The target is an HTH arsR-type domain-containing protein from Actinomycetes.

Target sequence: MSNQDACTPGSSPPPLLDADEAAALAAAFKAVGDPTRLRLLHLIAAHDGGEACVCDLTAAFDLAGPTISHHLRVLREAGLVTGDRRGTWIYYRVRPDALAALSRVLLMEGVPA

Starting antibody Fv, numbered sequentially along each chain: VH: QVQLQESGPGLVKPSETLSLTCTVSGYSITSGGSWNWIRQPFGKGLEWMGYIDYRGDTYFNPSLKNRVTISRDTSKNQFSLKLSSVTAADTAVYYCAREDWDRGLLYWGQGTTVTVSS VL: DIQMTQSPSSLSASVGDRVTITCRASQDISGYLNWYQQKPGKAPKLLIYYTDSLHSGVPSRFSGSGSGTDYTFTISSLQPEDIATYFCQQYLMLPLTFGGGTKLEIK

Modelled complex:
Amino acid sequence: MSNQDACTPGSSPPPLLDADEAAALAAAFKAVGDPTRLRLLHLIAAHDGGEACVCDLTAAFDLAGPTISHHLRVLREAGLVTGDRRGTWIYYRVRPDALAALSRVLLMEGVPA
Amino acid sequence: QVQLQESGPGLVKPSETLSLTCTVSGYSITSGGSWNWIRQPFGKGLEWMGYIDYRGDTYFNPSLKNRVTISRDTSKNQFSLKLSSVTAADTAVYYCAREDWDRGLLYWGQGTTVTVSS
Amino acid sequence: DIQMTQSPSSLSASVGDRVTITCRASQDISGYLNWYQQKPGKAPKLLIYYTDSLHSGVPSRFSGSGSGTDYTFTISSLQPEDIATYFCQQYLMLPLTFGGGTKLEIK
Repeated sequence: MSNQDACTPGSSPPPLLDADEAAALAAAFKAVGDPTRLRLLHLIAAHDGGEACVCDLTAAFDLAGPTISHHLRVLREAGLVTGDRRGTWIYYRVRPDALAALSRVLLMEGVPA
Repeated sequence: QVQLQESGPGLVKPSETLSLTCTVSGYSITSGGSWNWIRQPFGKGLEWMGYIDYRGDTYFNPSLKNRVTISRDTSKNQFSLKLSSVTAADTAVYYCAREDWDRGLLYWGQGTTVTVSS
Repeated sequence: DIQMTQSPSSLSASVGDRVTITCRASQDISGYLNWYQQKPGKAPKLLIYYTDSLHSGVPSRFSGSGSGTDYTFTISSLQPEDIATYFCQQYLMLPLTFGGGTKLEIK
């Protein structure tokens, strides 16, 4: 039993999204696909200057144990946050370029309607 | 890659000021990170002394009681340590190091030994 | 200041043994803990950062674990080149502080 609904020979198919780029975007979507991590990203962005120290982030959530440090690690490994030491503490910032990349993919920018 | 190299006198007399310079290559000290001094007395643990960050702001270990000054020369891509009123207790190997925010003290110089002796 | 208490201070083991070193912080450091290897006359070399992340080029026989105040460093199968002193270090807050070190020797 064979199916001969073949495409027109010689057509150039649209390029696939680059495999490495797709993997990075998928990892970032998985990282934001958690209610606590979404709230954490929002909290960081909402702080004055768009930066929050790790002490303020830990204090803001009513969560048991080391949960905030785990979530920050997931966001960091996914490339969604960056940091900087300022005085005593590390301050976290959301990476706007990373969020913009996710937004562009969800809006299908560059894909004809 | 980022490379750090300490330089300065290996012998300092008691009550004088210890002065060391760290020369950085492969990365501009104004581009990011914190630029640290750490010391290690022979056969003993490591002690963080302070840093100057990429913006030029300084922070020091309170245990050193304001004896520490850290400065930089951005045109030479160097940062420097001054430790005043030294005693024999300040004899140690001195390291410069760059802190990376997510990995901590990642890039270290080779260290330079400073002996405080009359 | 956050004090780091490292144990044991020295350790002797045979090639192939599993080696475990511990660090306890005086307060919660939320996983901001590194492990360094230091050979005589050399600067510390980063092995593990943020509790359990292996730095690039570090052999997989090295591992870390822990949370809160209690952290563990493990060498799964000791090799001759692993003779060194090992230090933990917290980087949650200033001053940056180090454990007292563990001198590891081969029997």

All structures here are computed models, and every binding outcome is a prediction drawn from them, not a measurement.

The first mutant, light Y32F+M93Q, left predicted affinity about where it started. In CDR-L1, light Y32 had rested against target V54 and I90 and hydrogen-bonded to target Y92. Phenylalanine, lacking the hydroxyl, lost that bond and lay against target V54 and S69. In CDR-L3, light Q93 kept the methionine's contact with target W89 but not with T88. The lost contacts apparently mattered little or were offset, and the starting design remained the running best.

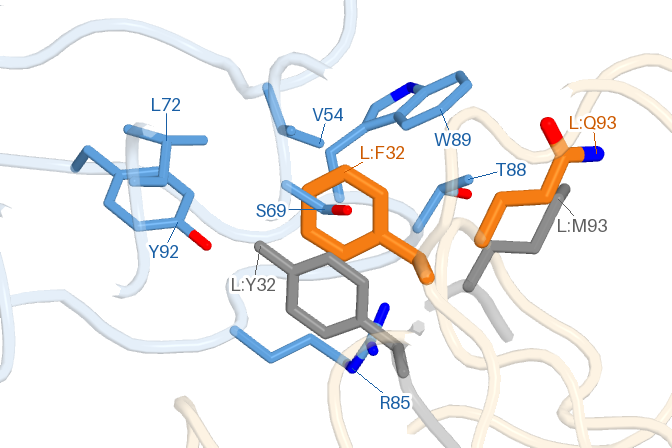
Light Y32F+M93Q near target V54, S69, W89 and Y92, with old side chains gray, new ones orange and target residues blue. The close-ups each come from a single predicted structure, whose polar contacts are dashed; the text goes by what most predictions agree on, which may be fewer bonds.

Light Y50N raised predicted affinity. This CDR-L2 tyrosine had lain against target R73 and R76 and hydrogen-bonded to the backbone of target S69. Asparagine gave up R76 but kept the rest, settling against S69 and bonding to its side chain too. A compact amide probably suits this polar stretch of helix better than a bulky ring. Elsewhere, heavy W101 gained a hydrogen bond to the backbone of target G83. The edit was carried forward.

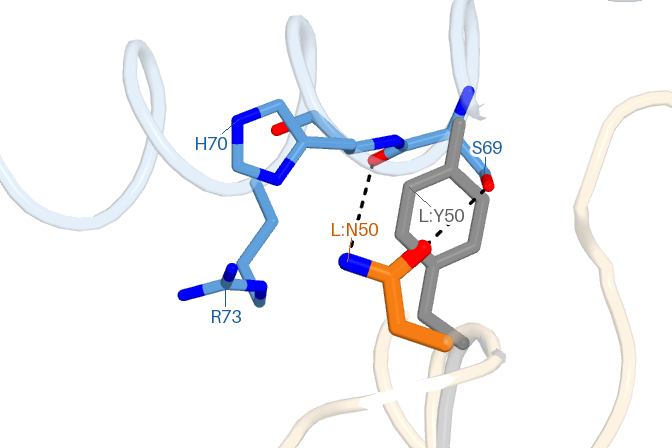
Light Y50N beside target S69, H70 and R73, with the old binder laid onto the new pose.

With heavy E99Q+W101H, predicted affinity fell far below the running best. In CDR-H3, heavy E99 had formed a salt bridge with target R85, while heavy W101 had spread across target R76, T82, G83, D84 and Y92. The mutant could not be placed reliably on the target, so its contacts are unknown. Glutamine removes the charge and histidine offers much less surface than tryptophan; either could explain the drop.

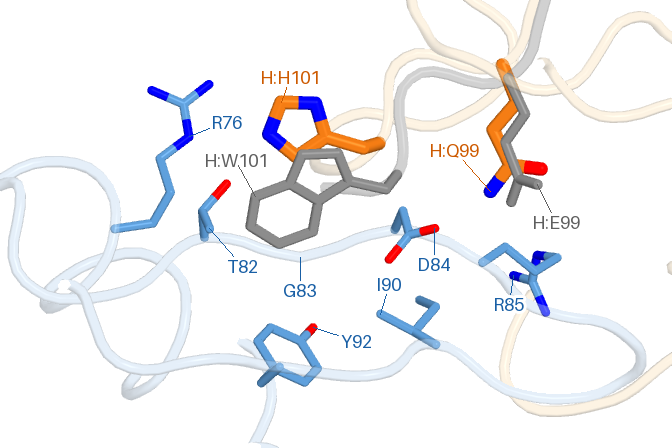
Heavy E99Q+W101H laid onto the earlier design's pose, near target R76, T82, G83, D84, R85 and Y92.

Heavy Y54K+light S30Y gave higher predicted affinity. In CDR-L1, light S30 had offered a backbone hydrogen bond to target S69. Tyrosine reached target T58 with its side chain, while its backbone bonded to target T67 and S69. In CDR-H2, heavy Y54 had touched and hydrogen-bonded to target D84, which the lysine only grazed despite its opposite charge. The new contacts point toward the tyrosine, but the edits were not tested apart. Both entered the running best.

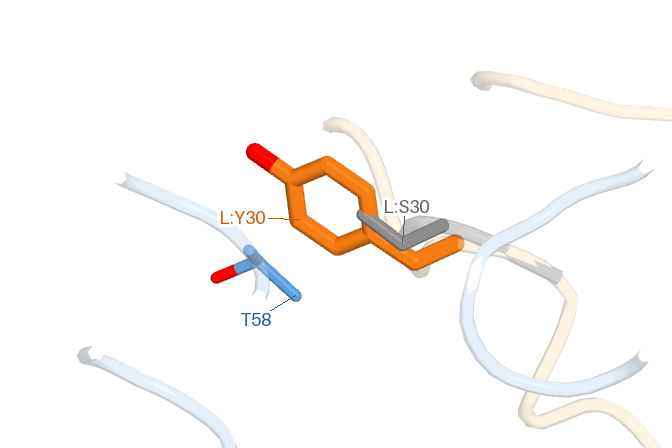
Light S30Y with target T58.

Light S53D made no appreciable difference to predicted affinity. The CDR-L2 serine's hydrogen bond to target R73 became a salt bridge, but the aspartate also sat close to the negative target E77. Attraction and repulsion may have cancelled, and the serine stayed.

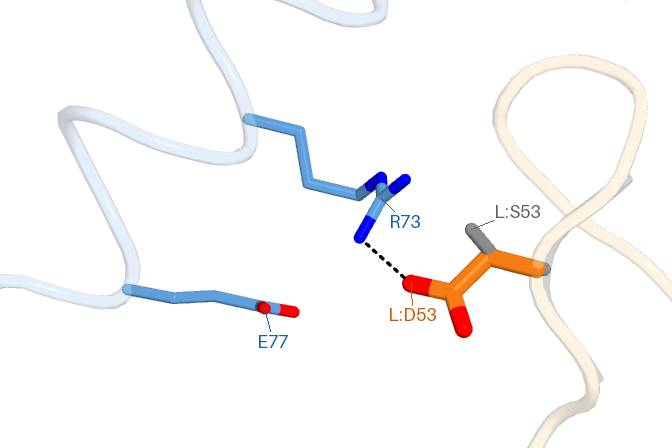
Light S53D with target R73 and E77.

Predicted affinity dropped with light Y32L+Y91W. Light Y32 had been touching target V54, S69 and I90 and bonding to target Y92; leucine retained only V54. In CDR-L3, light W91 did what the tyrosine had done, contacting target I90 and bonding to target R85 through its backbone. Heavy W101 also shifted, losing its hold on target D84 and its bond to G83. The missing ring at light 32 is a plausible cause, though the larger tryptophan may have contributed. Neither edit was kept.

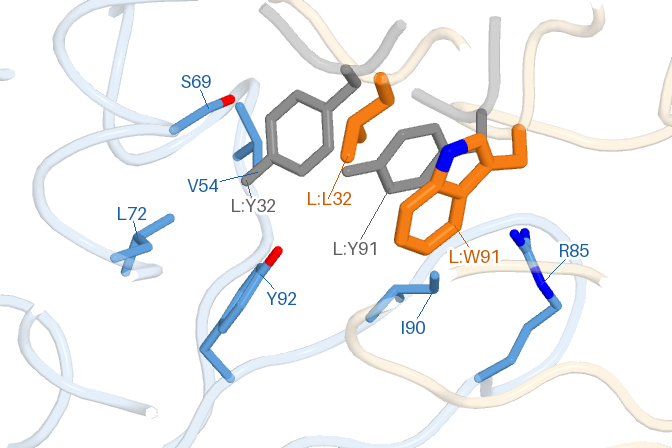
Light Y32L+Y91W among target V54, S69, R85, I90 and Y92.

Light Y32L+L92Y also came out lower in predicted affinity than the running best. This time light L32 touched only target S69, and the tyrosine in CDR-L3 simply inherited the contacts of light L92 with target V54 and W89. Heavy W101 loosened as before. Similar losses with a different partner edit strengthened the suspicion that leucine fills light 32 poorly.

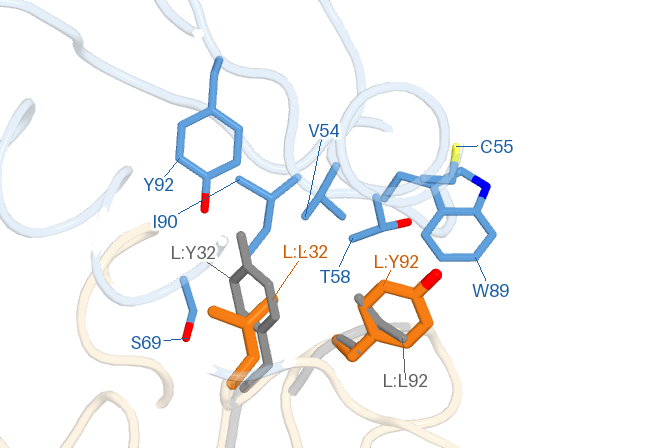
Light Y32L+L92Y near target V54, S69, W89, I90 and Y92.

For light N50Y+D52S, predicted affinity was lower. The restored tyrosine lay against target S69 and R73 without the asparagine's hydrogen bonding to S69. Further along CDR-L2, light D52 had formed a salt bridge with target R73, whereas serine found no lasting partner. Tyrosine at light 50 had already compared unfavorably on its own, so the cost of removing the aspartate remained uncertain. The pair was dropped.

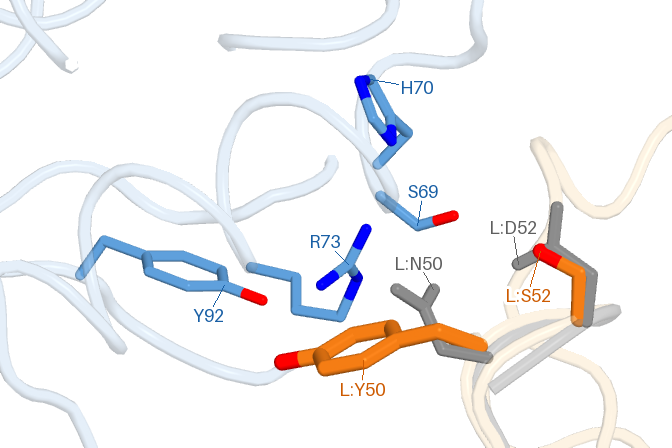
Light N50Y+D52S near target S69, H70 and R73.

Light Y30S+N50Y, which restored both starting residues, lowered predicted affinity. Light S30 no longer reached target T58 and hardly met S69. Light Y50 regained target R76 and bonded to the backbone of S69, but not to its side chain, and heavy W101 lost its bond to target G83. This agreed with the earlier gains without separating the two positions, and light Y30 and N50 stayed.

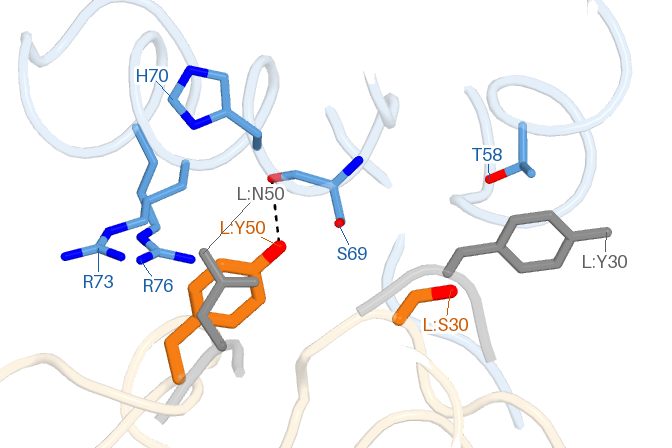
Light Y30S+N50Y with target T58, S69, R73 and R76.

A large fall in predicted affinity followed light G31Q+L96R. Light G31 in CDR-L1 had bonded through its backbone to target S69. Glutamine instead touched and hydrogen-bonded to target T67 and H70, while neighboring light Y30 lost part of its backbone bonding. In CDR-L3, light L96 had only brushed target R85, and arginine pressed a like charge against it. Repulsion and a displaced CDR-L1 could each have outweighed the new hydrogen bonds. The running best was unchanged.

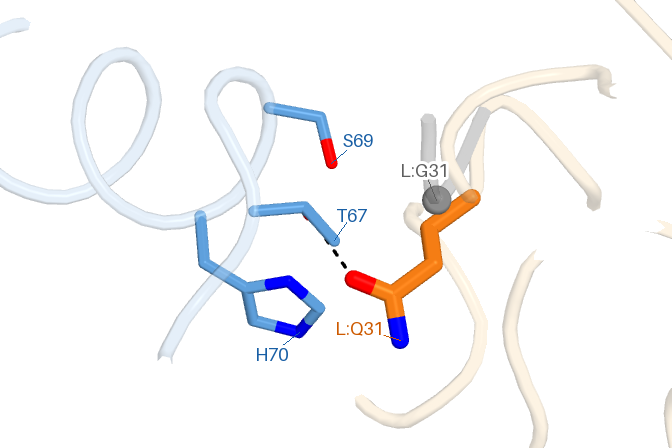
Light G31Q beside target T67, S69 and H70.

Heavy E99T+light Y91R also sent predicted affinity far lower, and yielded no trustworthy model of the complex. Heavy E99 had supplied the salt bridge to target R85, and light Y91 had bonded to the same arginine through its backbone while touching target I90. Removing a negative charge and adding a positive one probably made this site inhospitable to R85, though the blame could not be divided. Both edits were discarded.

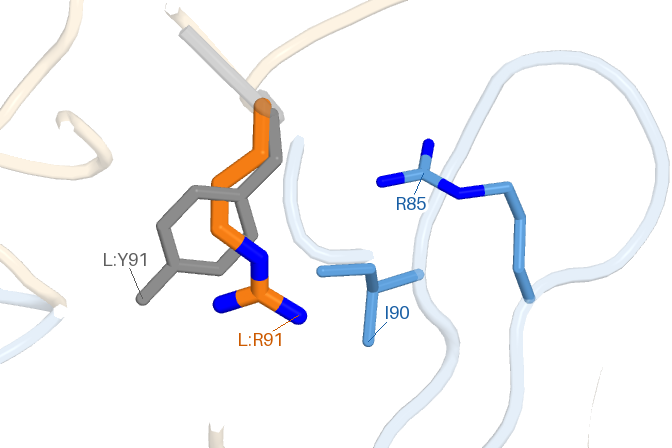
Light Y91R laid onto the earlier design's pose, with target R85 and I90.

Light Y91T+L96F roughly matched the running best in predicted affinity. Threonine lost the contact with target I90 but preserved the backbone bond to target R85, and phenylalanine lay against R85 more fully than leucine had. Light N50 lost some contact with target S69 and R73. The ring at light 91 thus seemed dispensable, at least with a new ring at light 96. The pair was not adopted.

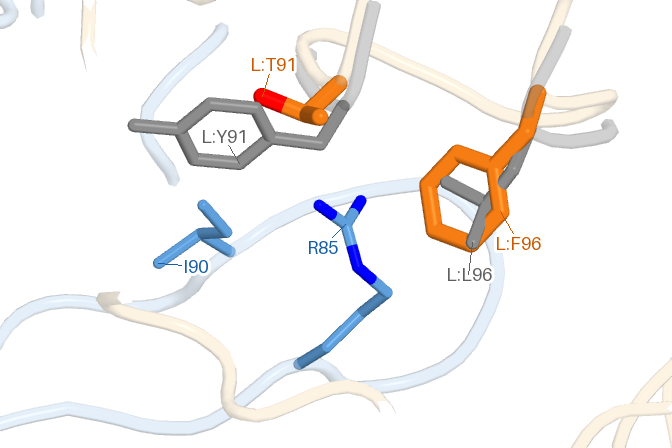
Light Y91T+L96F with target R85 and I90.

Light G31R+D52N reduced predicted affinity. Arginine touched target T67 but lost the glycine's backbone bond to target S69, and light Y30 lost its bond to the S69 backbone. Light N52, similar in shape to aspartate but uncharged, made no stable contact in place of the salt bridge to target R73. Both disturbances had appeared in earlier mutants with lower predicted affinity, so either might be responsible. Light G31 and D52 were retained.

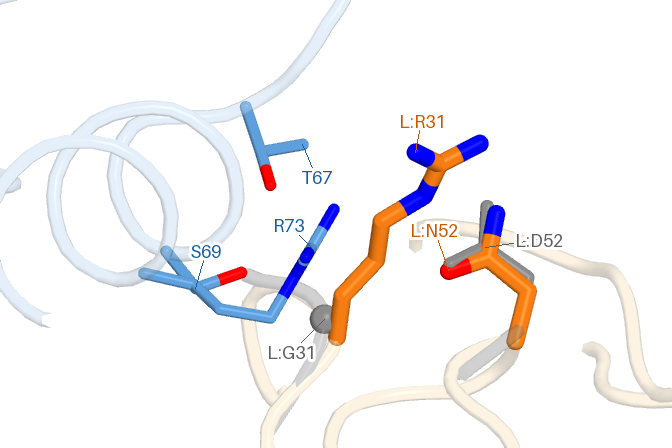
Light G31R+D52N near target T67, S69 and R73.

Predicted affinity was much lower for heavy R103Y+light Y32R. In CDR-H3, tyrosine removed the like-charge pairing of heavy R103 with target R76, and heavy D100 gained a salt bridge to that residue. Light R32, however, hydrogen-bonded to target S69 and Y92 without the ring's close fit against V54 and I90, and light Y30 lost its backbone bonds to the target. Hydrogen bonding at light 32 seemed a poor substitute for nonpolar contact, although the heavy edit could not be excluded. Neither was carried forward.

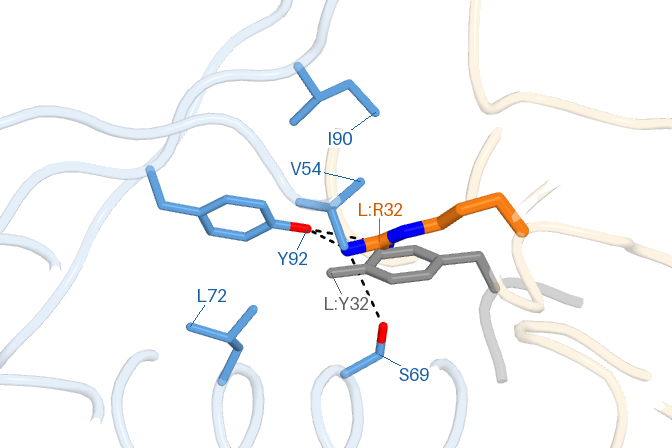
Light Y32R among target V54, S69, I90 and Y92.

Heavy R103K+light Y49V brought higher predicted affinity. Heavy K103 still placed a positive charge near target R76. Light 49, a framework position, had skimmed target R73 and E77 as tyrosine and skimmed only R73 as valine. Nearby, light N50 gained side-chain and backbone hydrogen bonds to target R73 while losing its bond to the S69 backbone, and light S53 lost its bond to R73. The edited residues' own contacts did not explain the gain, which may reflect this resettling of CDR-L2. The mutant became the running best.

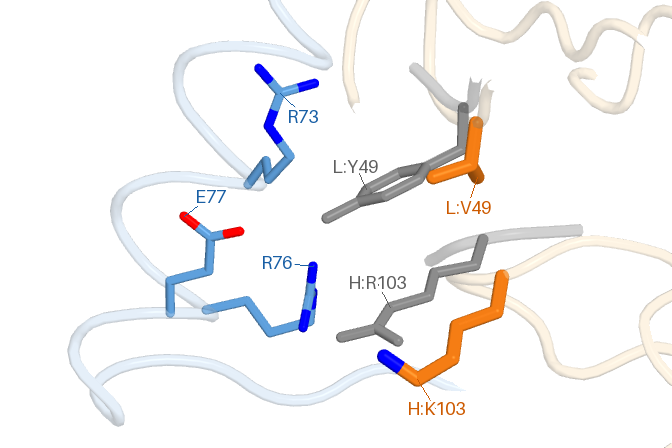
Heavy R103K+light Y49V near target R73, R76 and E77.

Light Y32F+S53R left predicted affinity essentially level. Phenylalanine lost the bond to target Y92 but kept the tyrosine's contacts with target V54, S69 and I90, again suggesting that the ring matters more than the hydroxyl. Light R53 still touched target R73, now as a like charge, and formed a salt bridge with target E77, mirroring the trade made by aspartate. The running best stood.

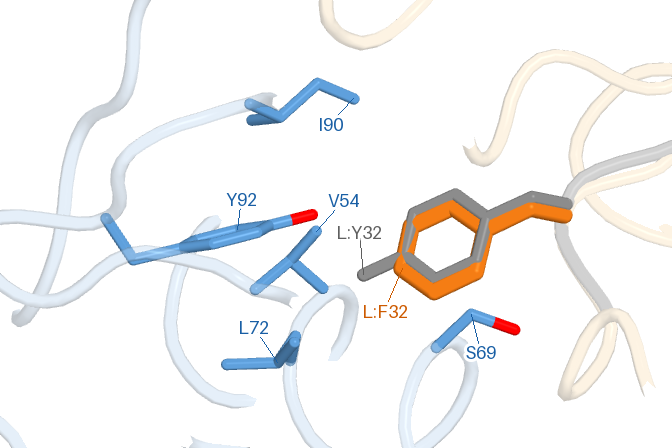
Light Y32F with target V54, S69, I90 and Y92.

With light Y32L+L94H, predicted affinity dropped steeply. Light L32 lost the tyrosine's contacts apart from a faint touch on target S69, and light G31 lost its bond to that serine. In CDR-L3, light L94 had lain against target G87 and T88. Histidine kept the backbone pairing with T88 and bonded to the G87 backbone, but moved against target R85, which heavy Y51 ceased to touch. The fall exceeded those of the other light Y32L mutants, hinting at an added cost from histidine, although the running best had changed in between. The pair was set aside.

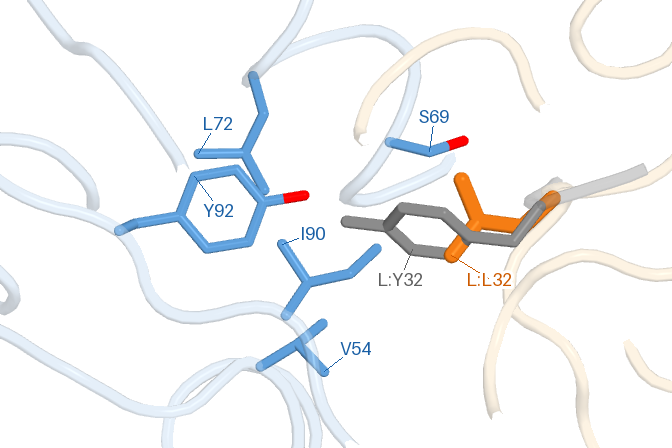
Light Y32L near target V54, S69, I90 and Y92.

Light Y30Q+Y32M gave far lower predicted affinity than the running best. Light Q30 preserved the contact with target T58 and the backbone bond to target S69. Light M32 reached target V54 and S69 but neither I90 nor Y92. Light G31 also lost its bond to S69, and light L92 its contact with V54. A flexible chain may support these neighbors less well than a flat ring, though both rings were removed at once. Neither edit was kept.

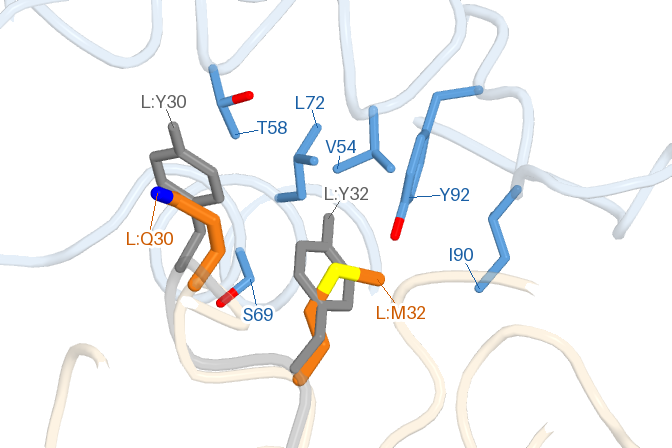
Light Y30Q+Y32M among target V54, T58, S69, I90 and Y92.

The best design overall carried heavy Y54K+R103K and light S30Y+Y49V+Y50N. Its predicted affinity was far higher than that of the starting design, and its interface was modelled with confidence.

Final sequence: VH: QVQLQESGPGLVKPSETLSLTCTVSGYSITSGGSWNWIRQPFGKGLEWMGYIDKRGDTYFNPSLKNRVTISRDTSKNQFSLKLSSVTAADTAVYYCAREDWDKGLLYWGQGTTVTVSS VL: DIQMTQSPSSLSASVGDRVTITCRASQDIYGYLNWYQQKPGKAPKLLIVNTDSLHSGVPSRFSGSGSGTDYTFTISSLQPEDIATYFCQQYLMLPLTFGGGTKLEIK

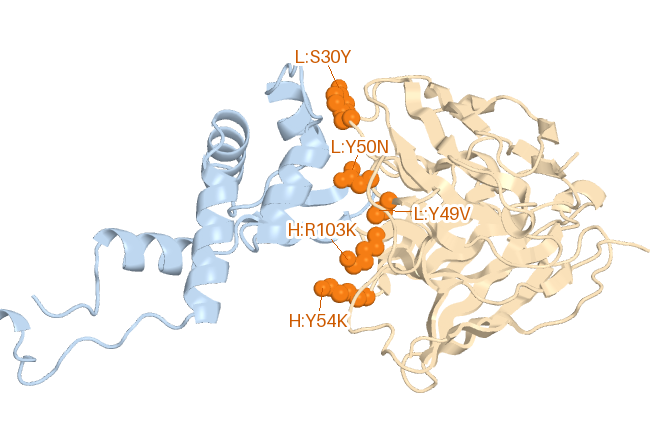
The final complex, with the target pale blue, the binder pale orange and the side chains that differ from the start as orange spheres.

Along the target's helices, the predictions favored an aromatic ring at light 32 against target V54, S69 and I90. Tyrosine and phenylalanine both served, whereas every mutant with leucine, methionine or arginine there had lower predicted affinity, always alongside a second edit. They also favored tyrosine at light 30 reaching target T58, glycine at light 31 lying close to target S69, and aspartate at light 52 opposite target R73. The clearest preference, shown by a single edit, was asparagine over tyrosine at light 50, bonding to target S69 and ultimately R73. Charge at light 53, between target R73 and E77, brought no evident benefit.

Along the target's strands, the predictions favored keeping heavy E99 paired with target R85 and the broad ring of heavy W101 across target R76, T82 to D84 and Y92, although neither was tested alone. Light 91 and L94 supplied backbone bonds to target R85 and T88, while heavy Y51 and Y59, never varied, met target G87. The changes to avoid, on these predictions, were removing the acids that face target arginines, adding positive charge beside target R85, placing a long side chain at light 31, and giving up the ring at light 32.